An isoleucine on a loop, just past the end of a short strand, was the landmark of this site, which also took in a helix and several neighbouring strands and loops. The target was an OOP family OmpA-OmpF porin from Rhodanobacteraceae, possibly just one domain of it, and the binder was a 126-residue nanobody.

Target sequence: MTIRIARFAFPTLALLASAGAHAQAYVGASVGRSSIDIDRAARSDAFLDLGFDGAHTTVDDADTAYRVYGGYFFLPYVGMELAYVDLGRFSFRTDVQPTGSLVGRTRIHGGEASIVGRLPIGDAFAVYARAGAYAARVRTRYSGSGSVTVIDGAEQQAKRTTKAAYAIGAIYAFNPHWIARVEWARYDGLGDELTGGSTDANIASVGVAYAF

Starting nanobody: QVQLVESGGGLVQPGGSLRLSCAASGSISSIDYMGWYRQAPGKQRELVAHISSDGSTNYADSVKGRFTISRDNAKNTVYLQMNSLKPEDTAVYYCNEAKEIGGAVIHNRDGSGSSWGQGTQVTVSS

Co-folded model of the target and the binder:
Amino acid sequence: MTIRIARFAFPTLALLASAGAHAQAYVGASVGRSSIDIDRAARSDAFLDLGFDGAHTTVDDADTAYRVYGGYFFLPYVGMELAYVDLGRFSFRTDVQPTGSLVGRTRIHGGEASIVGRLPIGDAFAVYARAGAYAARVRTRYSGSGSVTVIDGAEQQAKRTTKAAYAIGAIYAFNPHWIARVEWARYDGLGDELTGGSTDANIASVGVAYAF
Amino acid sequence: QVQLVESGGGLVQPGGSLRLSCAASGSISSIDYMGWYRQAPGKQRELVAHISSDGSTNYADSVKGRFTISRDNAKNTVYLQMNSLKPEDTAVYYCNEAKEIGGAVIHNRDGSGSSWGQGTQVTVSS
């Protein structure tokens, strides 16, 4: 893959923090902690239903996440934002009896488009919300051992999926150009691609943006 | 746990046809996947075909176009229609269930003694 992820310039952003600000383009980056809620009991129960005598599931359901983004406020309080979001890697392991195991390792990354609304609070602060869609590639590798056999042709899965994304956050403007941002984001049903349950993925992040 | 009994094997000439049946002791409507497997002398057991609860099918390359798997939930039976049989199809044929767990299709290799029955012998010889 020639990296088409890298490298759209998104210089079309609005200043984010000021009630008196002009419509403006911005670019930014953030780093945070992602998590996916994985239903361990449901996964263990599925193995028991298949005739295993015991099942115990452990998970690594959090990782470091990265987001690079560009946006534009076409109104003082409303804009749009495009992003590349890498939620990281996650894994799960189910140990069963008779002795055996299933291990899955998953990576999630993709593009996000959202509408952003902001509300100034004081001179340098704003709160905001955004809603949109995250078009993700979910890639999982499976391996079985012992009494667990993965049927041939099913050791790797790659899915493309699009899920609703919502976020809330706060903005602090150091000056007209430099902005700090904290955000909590939720991706509805993204965890379902890993577990088959009704689960979500979340990011808590901090970042900086430059307004033009 | 559902018990499975294979039947319908026999001796047939090359180019002939056989229909295998897998009769279940209980309902198969909730079973994610039902599969046919075969084991030739001196070889490992291999997947031949599987059918999901929604009717989706998958076949090994060696049998694609010649074999057809189907299920009848009312009769709790899974069938394997084998056409254009070749000597290399000679094996003991077994059926077993599998389950999709997190996107992987899993079967219990070492389950209770009823997981793998006696199978049904298919011999293709002139």
């Amino acid at each position: 893959m020639t990296i088409r992820i890298a490298r759209f310039a998104f210089p079309t952003l609005a200043l984010l923090a000021s009630a008196g600000a002009h419509a403006q383009a911005y670019v930014g980056a953030s780093v945070g902690r992602s998590s996916i809620d994985i239903d361990r009991a449901a996964r263990s129960d599925a193995f028991l239903d298949l005739g295993f005598d015991g099942a115990h599931t452990t998970v690594d359901d959090a990782d470091t996440a990265y987001r690079v983004y560009g946006g534009y406020f076409f109104l003082p309080y409303v804009g749009m934002e495009l992003a590349y979001v890498d939620l990281g890697r996650f894994s799960f392991r189910t140990d069963v009896q008779p002795t055996g195991s299933l291990v899955g390792r998953t990576r999630i990354h993709g593009g996000e488009a959202s509408i952003v609304g902001r509300l100034p609070i004081g001179d340098a602060f704003a709160v905001y919300a955004r809603a949109g869609a995250y078009a993700a590639r979910v890639r999982t590798r499976y391996s079985g051992s012992g009494s667990v056999t993965v049927i041939d042709g099913a050791e790797q899965q790659a899915k493309r999926t699009t899920k609703a994304a919502y976020a809330i956050g706060a903005i602090y403007a150091f000056n007209p150009h430099w902005i700090a941002r904290v955000e909590w984001a939720r991706y509805d049903g993204l965890g379902d691609e890993l577990t088959g349950g009704s689960t979500d993925a979340n990011i808590a992040s901090v970042g900086v943006a430059y307004a033009f | 746990q559902v018990q499975l009994v294979e039947s319908g094997g026999g001796l047939v000439q090359p180019g002939g046809s056989l229909r295998l049946s897998c009769a279940a002791s209980g309902s198969i409507s909730s079973i994610d996947y039902m599969g046919w497997y075969r084991q030739a002398p001196g070889k490992q057991r291999e997947l031949v075909a599987h059918i999901s609860s929604d009717g989706s099918t998958n076949y090994a390359d060696s049998v694609k176009g010649r074999f057809t798997i189907s299920r009848d939930n009312a009769k709790n039976t899974v069938y394997l229609q084998m056409n254009s049989l070749k000597p290399e199809d000679t094996a003991v044929y077994y059926c077993n269930e599998a389950k999709e767990i997190g996107g992987a299709v899993i079967h219990n290799r070492d389950g209770s003694g009823s997981s793998w029955g006696q199978g049904t012998q298919v011999t293709v010889s002139s």

All structures and binding changes here were computed, and none was observed in an experiment. Each step altered the template, meaning the best design so far. Numbering runs sequentially along each chain. Replaced residues were the binder's, in CDR3 unless noted, and their contact partners were the target's.

The first step, Ile106 to Ser, was computed to be negative for binding. It traded a greasy side chain for a small polar one, but neither design had a reliable pose, so contacts could not explain the loss. The starting design remained the template.

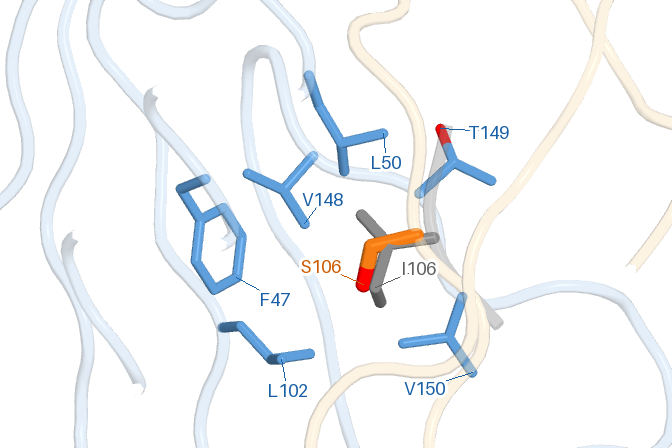
Ile106 to Ser near the target's Phe47, Leu102 and Val150, with the old side chain gray, the new one orange and target residues blue. These views use one predicted model apiece and draw its polar contacts as dashes; the discussion ignores those that don't recur across predictions.

With Ser115 to Asn, the complex was predicted to be more stable, and this became the template. The binder now had an interpretable pose, although Asn115 made no consistent contact that would account for the gain.

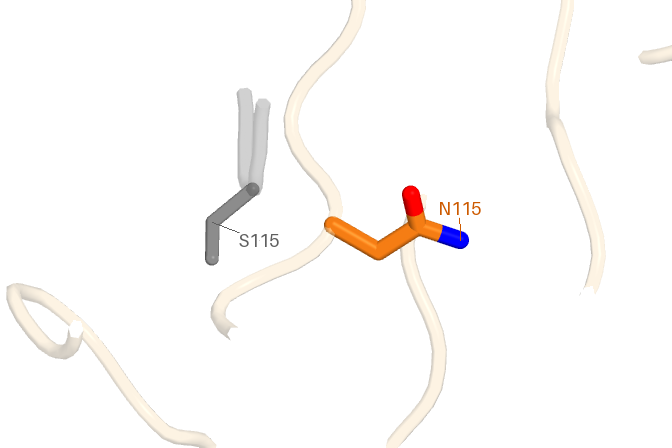
Ser115 to Asn, with no target residue close enough to draw.

The modelled outcome of Gly103 to Ser, Ile106 to Asn and Asn108 to Ser was a loss. Gly103 had grazed Tyr142 and Gln157, Asn108 had rested on Phe52, and Ile106 had packed against the target's Leu50, Leu102, Val148 and Val150. No dependable pose remained. A polar amide probably suited that oily patch poorly, as serine may have earlier.

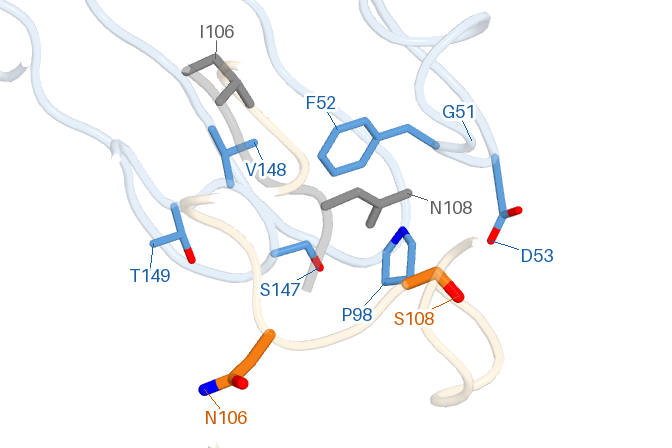
Ile106 to Asn and Asn108 to Ser, laid onto the earlier pose near the target's Phe52 and Val148.

Ser112 to Val was computed to bind worse than the template, and its pose was uncertain. The serine had hydrogen-bonded to Asp53, which valine's side chain cannot do, so that bond may have mattered in this template.

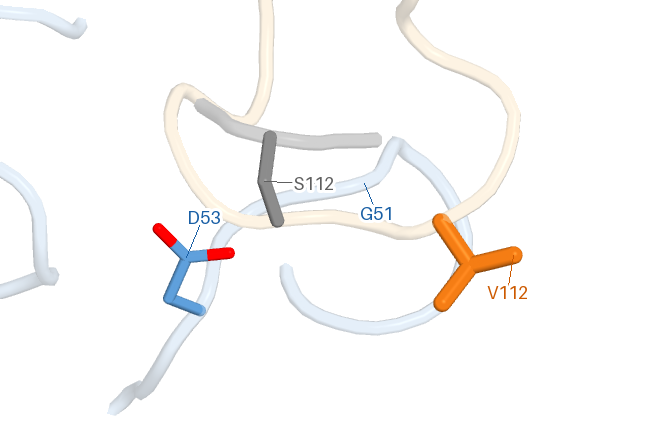
Ser112 to Val, laid onto the earlier pose beside the target's Gly51 and Asp53.

Given Gly102 to Asp and Gly113 to Leu, the predicted complex was far less stable. Both glycines had made backbone hydrogen bonds, Gly102 to Tyr142 and Gly113 to Gly51. Added side chains may have disturbed those close approaches, but the variant had no reliable pose to check.

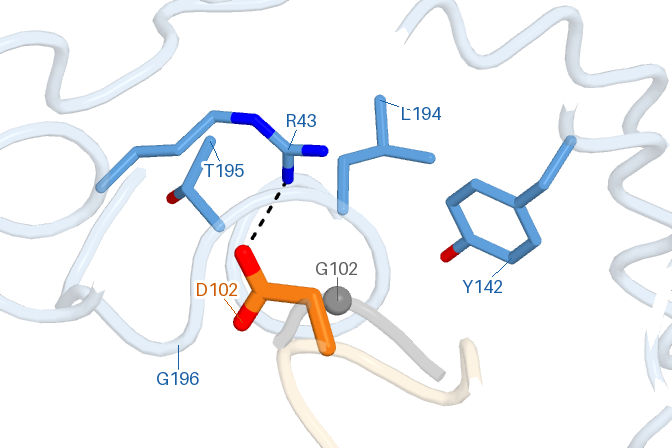
Gly102 to Asp near the target's Arg43, Tyr142 and Leu194.

Gly102 to Leu, Gly103 to Leu and Ser114 to Leu left predicted engagement about unchanged, so the template stayed. The pose shifted, however. The binder's Leu102 brushed Ile151 instead of bonding to Tyr142, while Leu103 made a backbone bond with Ile151 and packed on Ala154 and Gln157. Position 114 went from grazing Gly51 to packing on Leu50. The new contacts apparently just offset the old.

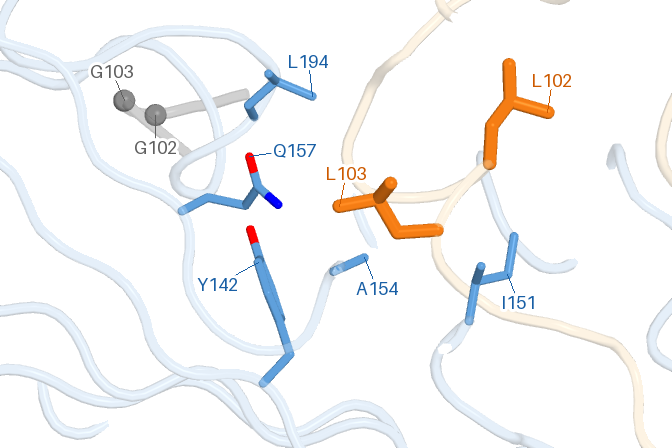
Gly102 to Leu and Gly103 to Leu near the target's Tyr142, Ile151 and Gln157, with the old binder laid onto the new pose.

Asn108 to Ile, Arg109 to Val and Ser112 to Asn were computed to be unfavorable together, and left no convincing pose. In the template, Asn108 had lain on Phe52, Arg109 had packed and paired backbones with Ser147, and Ser112 had bonded to Asp53. Any of these replacements could have been responsible.

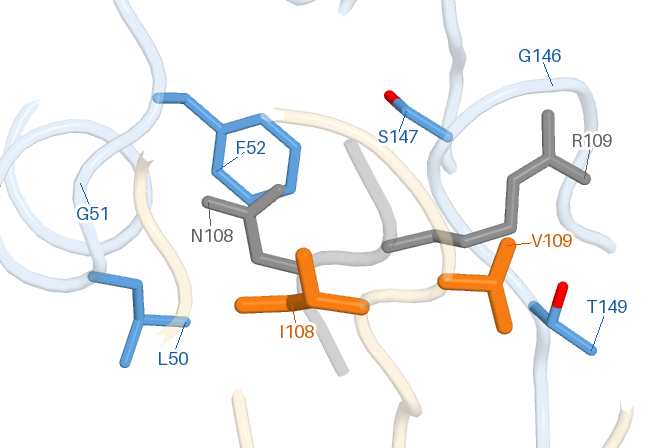
Asn108 to Ile and Arg109 to Val near the target's Phe52 and Ser147.

With Val105 to Ile, Asn108 to Leu and Gly113 to Asp, the complex was expected to be less stable. Val105 had paired backbones with Ile151 and packed on it and Ala154. The contacts of Asn108 with Phe52 and Gly113 with Gly51 were also at stake, and without a trustworthy pose the cause stayed unclear.

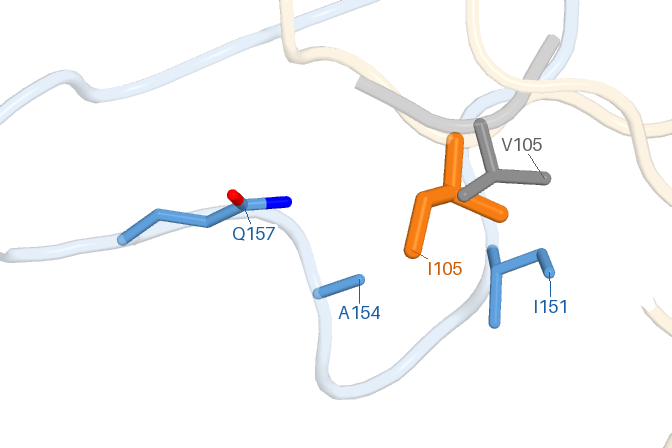
Val105 to Ile beside the target's Ile151, Ala154 and Gln157.

The predicted outcome of Glu100 to Arg, His107 to Tyr and Arg109 to Ser was an improvement, and all were carried forward. Tyr107 kept histidine's backbone pairing and packing with Thr149, and its larger ring also reached Ile151. Ser109 kept the backbone pairing with Ser147 and added hydrogen bonds to Thr149 and the backbone of Gly146 and Ser147. Position 100 had no consistent partner before or after, so the other replacements looked the likelier contributors.

Elsewhere, Ile106 gained Phe47, Asn115 bonded to the Leu50 backbone, and the Tyr142 bond passed from Gly102 to Gly103. Ser112 lost its bond to Asp53.

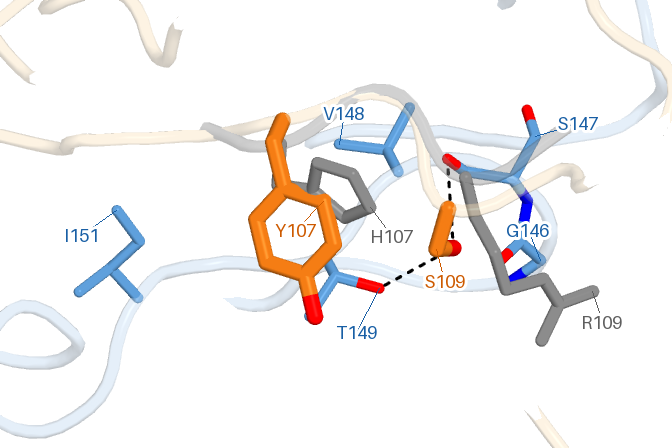
His107 to Tyr and Arg109 to Ser along the target's Gly146 to Ile151 stretch.

Ala104 to Ile, Tyr107 to Val and Ser109 to Lys were computed to be strongly negative for binding, with no reliable pose. Ala104 had sat against Tyr142, where isoleucine may have been too bulky. Valine lacked the ring that had spanned Thr149 and Ile151, and lysine lacked serine's short hydroxyl side chain for bonding near Ser147.

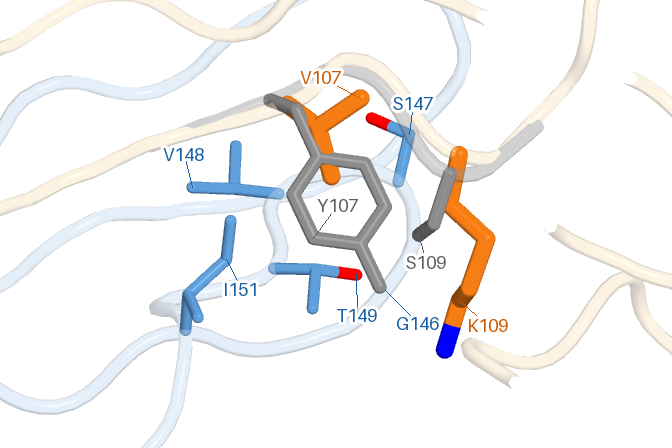
Tyr107 to Val and Ser109 to Lys near the target's Ser147, Thr149 and Ile151.

Once the binder carried Arg100 to Tyr and Gly102 to Ala, the modelled complex was much less stable and its pose unresolved. Arg100 had had no steady partner, and Gly102 had only skimmed Arg43, Tyr142 and Glu193 to Thr195. Such light contacts explained little, though glycine's flexibility may have helped this loop conformation.

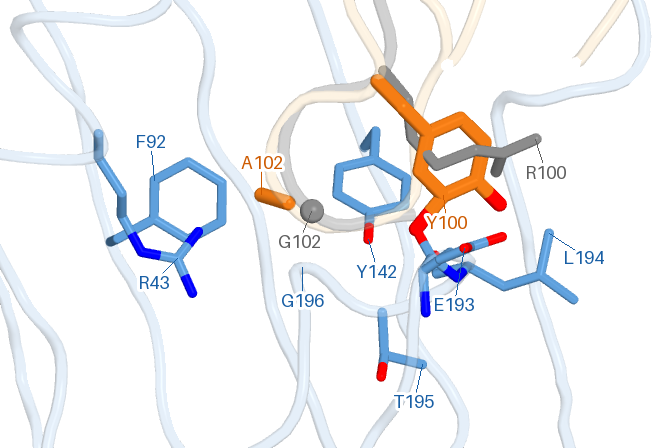
Arg100 to Tyr and Gly102 to Ala near the target's Arg43, Tyr142 and Glu193.

The predicted outcome of Lys99 to Leu was a loss. Leucine still packed on the helix at Ala46 and Leu50, but gave up lysine's packing and salt bridge with Asp49. The binder's Ile101 also lost Ala46, while Ile106 gained Thr149. This lone replacement suggested that a positive charge was useful opposite Asp49.

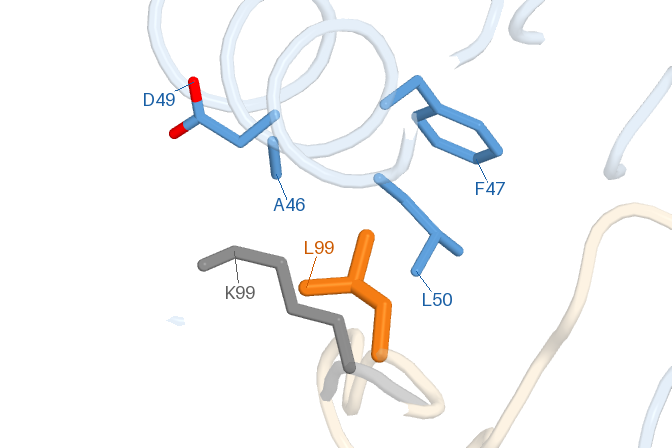
Lys99 to Leu facing the target's Ala46, Asp49 and Leu50.

Gly102 to Val, Gly103 to Ala and Tyr107 to Ile were computed to bind far worse than the template, with no settled pose. The glycines had lain by Tyr142, with Gly103 bonded to it, and Tyr107 had covered Thr149 and Ile151. Crowding or the missing ring could each have contributed.

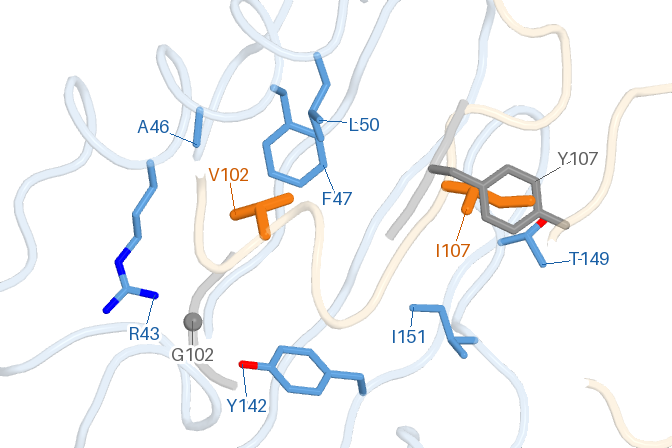
Gly102 to Val and Tyr107 to Ile, with the target's Arg43, Tyr142, Thr149 and Ile151.

With Val105 to Leu and Asn108 to Asp, the complex was predicted to be more stable, giving a new template. Leu105 kept the backbone pairing and packing with Ile151, and Asp108 stayed on Phe52. The gain may have come from neighbours settling, since Arg100 now packed on Glu193, Ile101 on Arg43 and Ala104 on Val150. The binder's His50 lost its packing on Ile151 and Lys99 lost Asp49, so that salt bridge was not indispensable.

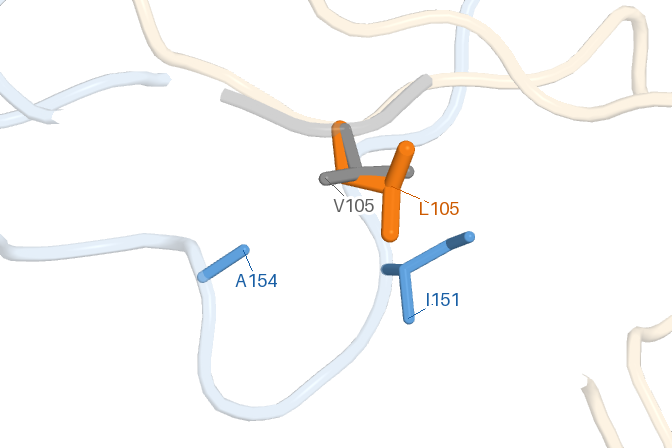
Val105 to Leu beside the target's Ile151 and Ala154.

The modelled outcome of Ile101 to Lys, Ala104 to Gly and Asn115 to Glu was a large loss, with no credible pose. Ile101 had nestled among the target's Arg43, Ala46, Phe47 and Leu102, probably a poor home for a positive charge. Glycine removed the methyl that had touched the target's Leu102, Tyr142 and Val150. Glutamate put an acid where Asn115 had bonded to the backbone of Asp49 and Leu50.

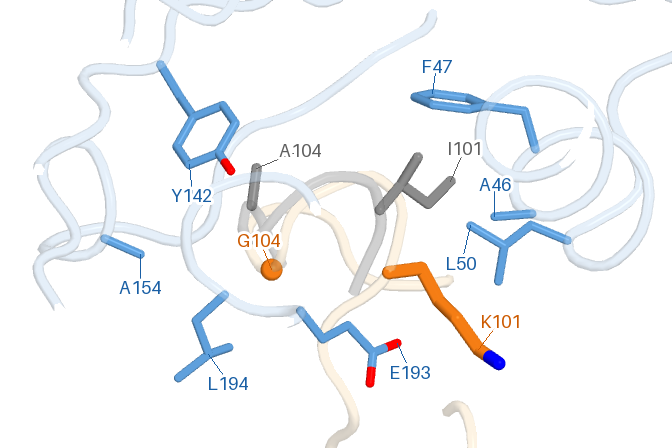
Ile101 to Lys and Ala104 to Gly near the target's Ala46, Phe47 and Tyr142.

His50 to Ile in CDR2, with Leu105 to Glu and Ser109 to Asp, was computed to be strongly unfavorable, and the pose became unreliable. His50 had only brushed Ile151. The acids looked more suspect, since one replaced Leu105's greasy contact with Ile151 and the other replaced a hydroxyl that could donate a hydrogen bond near Gly146, Ser147 and Thr149.

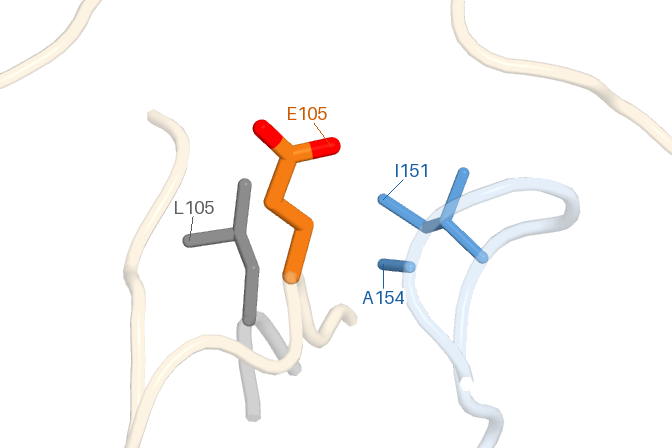
Leu105 to Glu beside the target's Ile151 and Ala154.

Given Ala98 to Leu, Asp110 to Gly and Ser112 to Val, the predicted complex was more stable, and all were kept. Leu98 packed on Ile151, which alanine had merely grazed. Gly110 gave up aspartate's packing on the target's Pro98 and Ser147, only brushing the latter. Val112 packed on the target's Phe52, Pro98, Thr99 and Ser147, where serine had just skimmed Pro98.

Valine had hurt here earlier, but the Asp53 bond had since gone, and Gly110 may have made room. Lys99 also regained its salt bridge and Ser114 paired backbones with Gly51, while Arg100 lost Glu193 and Ala104 lost Val150.

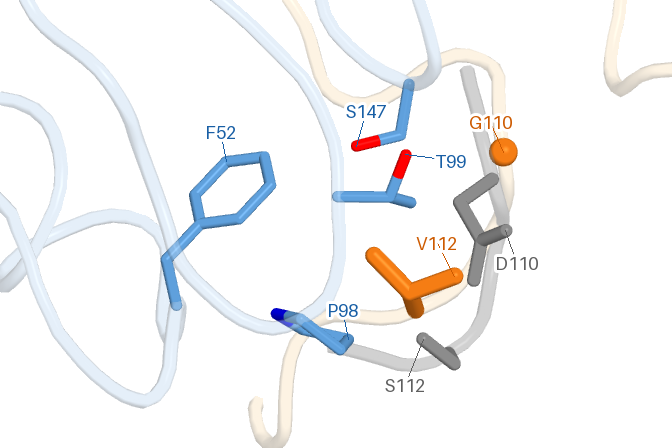
Ser112 to Val and Asp110 to Gly among the target's Phe52, Pro98, Thr99 and Ser147.

That design was the best overall, predicted to bind far better than the start, though with only moderate confidence in its interface. It carried Leu98, Arg100, Leu105, Tyr107, Asp108, Ser109, Gly110, Val112 and Asn115.

Final nanobody: QVQLVESGGGLVQPGGSLRLSCAASGSISSIDYMGWYRQAPGKQRELVAHISSDGSTNYADSVKGRFTISRDNAKNTVYLQMNSLKPEDTAVYYCNELKRIGGALIYDSGGVGSNWGQGTQVTVSS

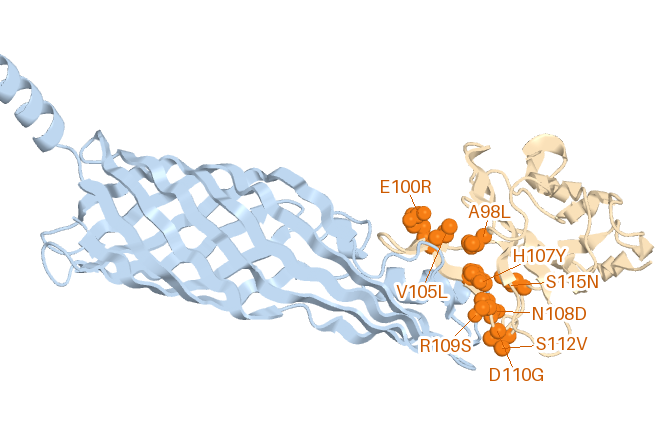
The whole final complex, with the target pale blue, the binder pale orange and side chains that differ from the start as orange spheres.

Overall, the predictions favored a CDR3 that paired its backbone, through positions 105, 107 and 109, with the target's Ile151, Thr149 and Ser147. They favored covering Ile151 with the binder's Leu98, Leu105 and Tyr107, helped by its His50 and framework Leu47, and a small hydrogen-bond donor at 109. Isoleucines at 101 and 106 suited the oily patch around the target's Phe47 and Leu102, and Gly103 and Ala104 fitted against Tyr142. The binder's Lys99 faced Asp49, Asn115 bonded to the helix backbone, and Asp108 and Val112 lay on Phe52, with valine favored only in the later setting.

The predictions disfavored polar or charged residues at 101, 105 and 106, losing the ring at 107, a charge at 109 and leucine at 99. Replacing the glycines at 102, 103 or 113 never brought a predicted gain. Most of these preferences came from combined replacements, so they were less certain for any single position.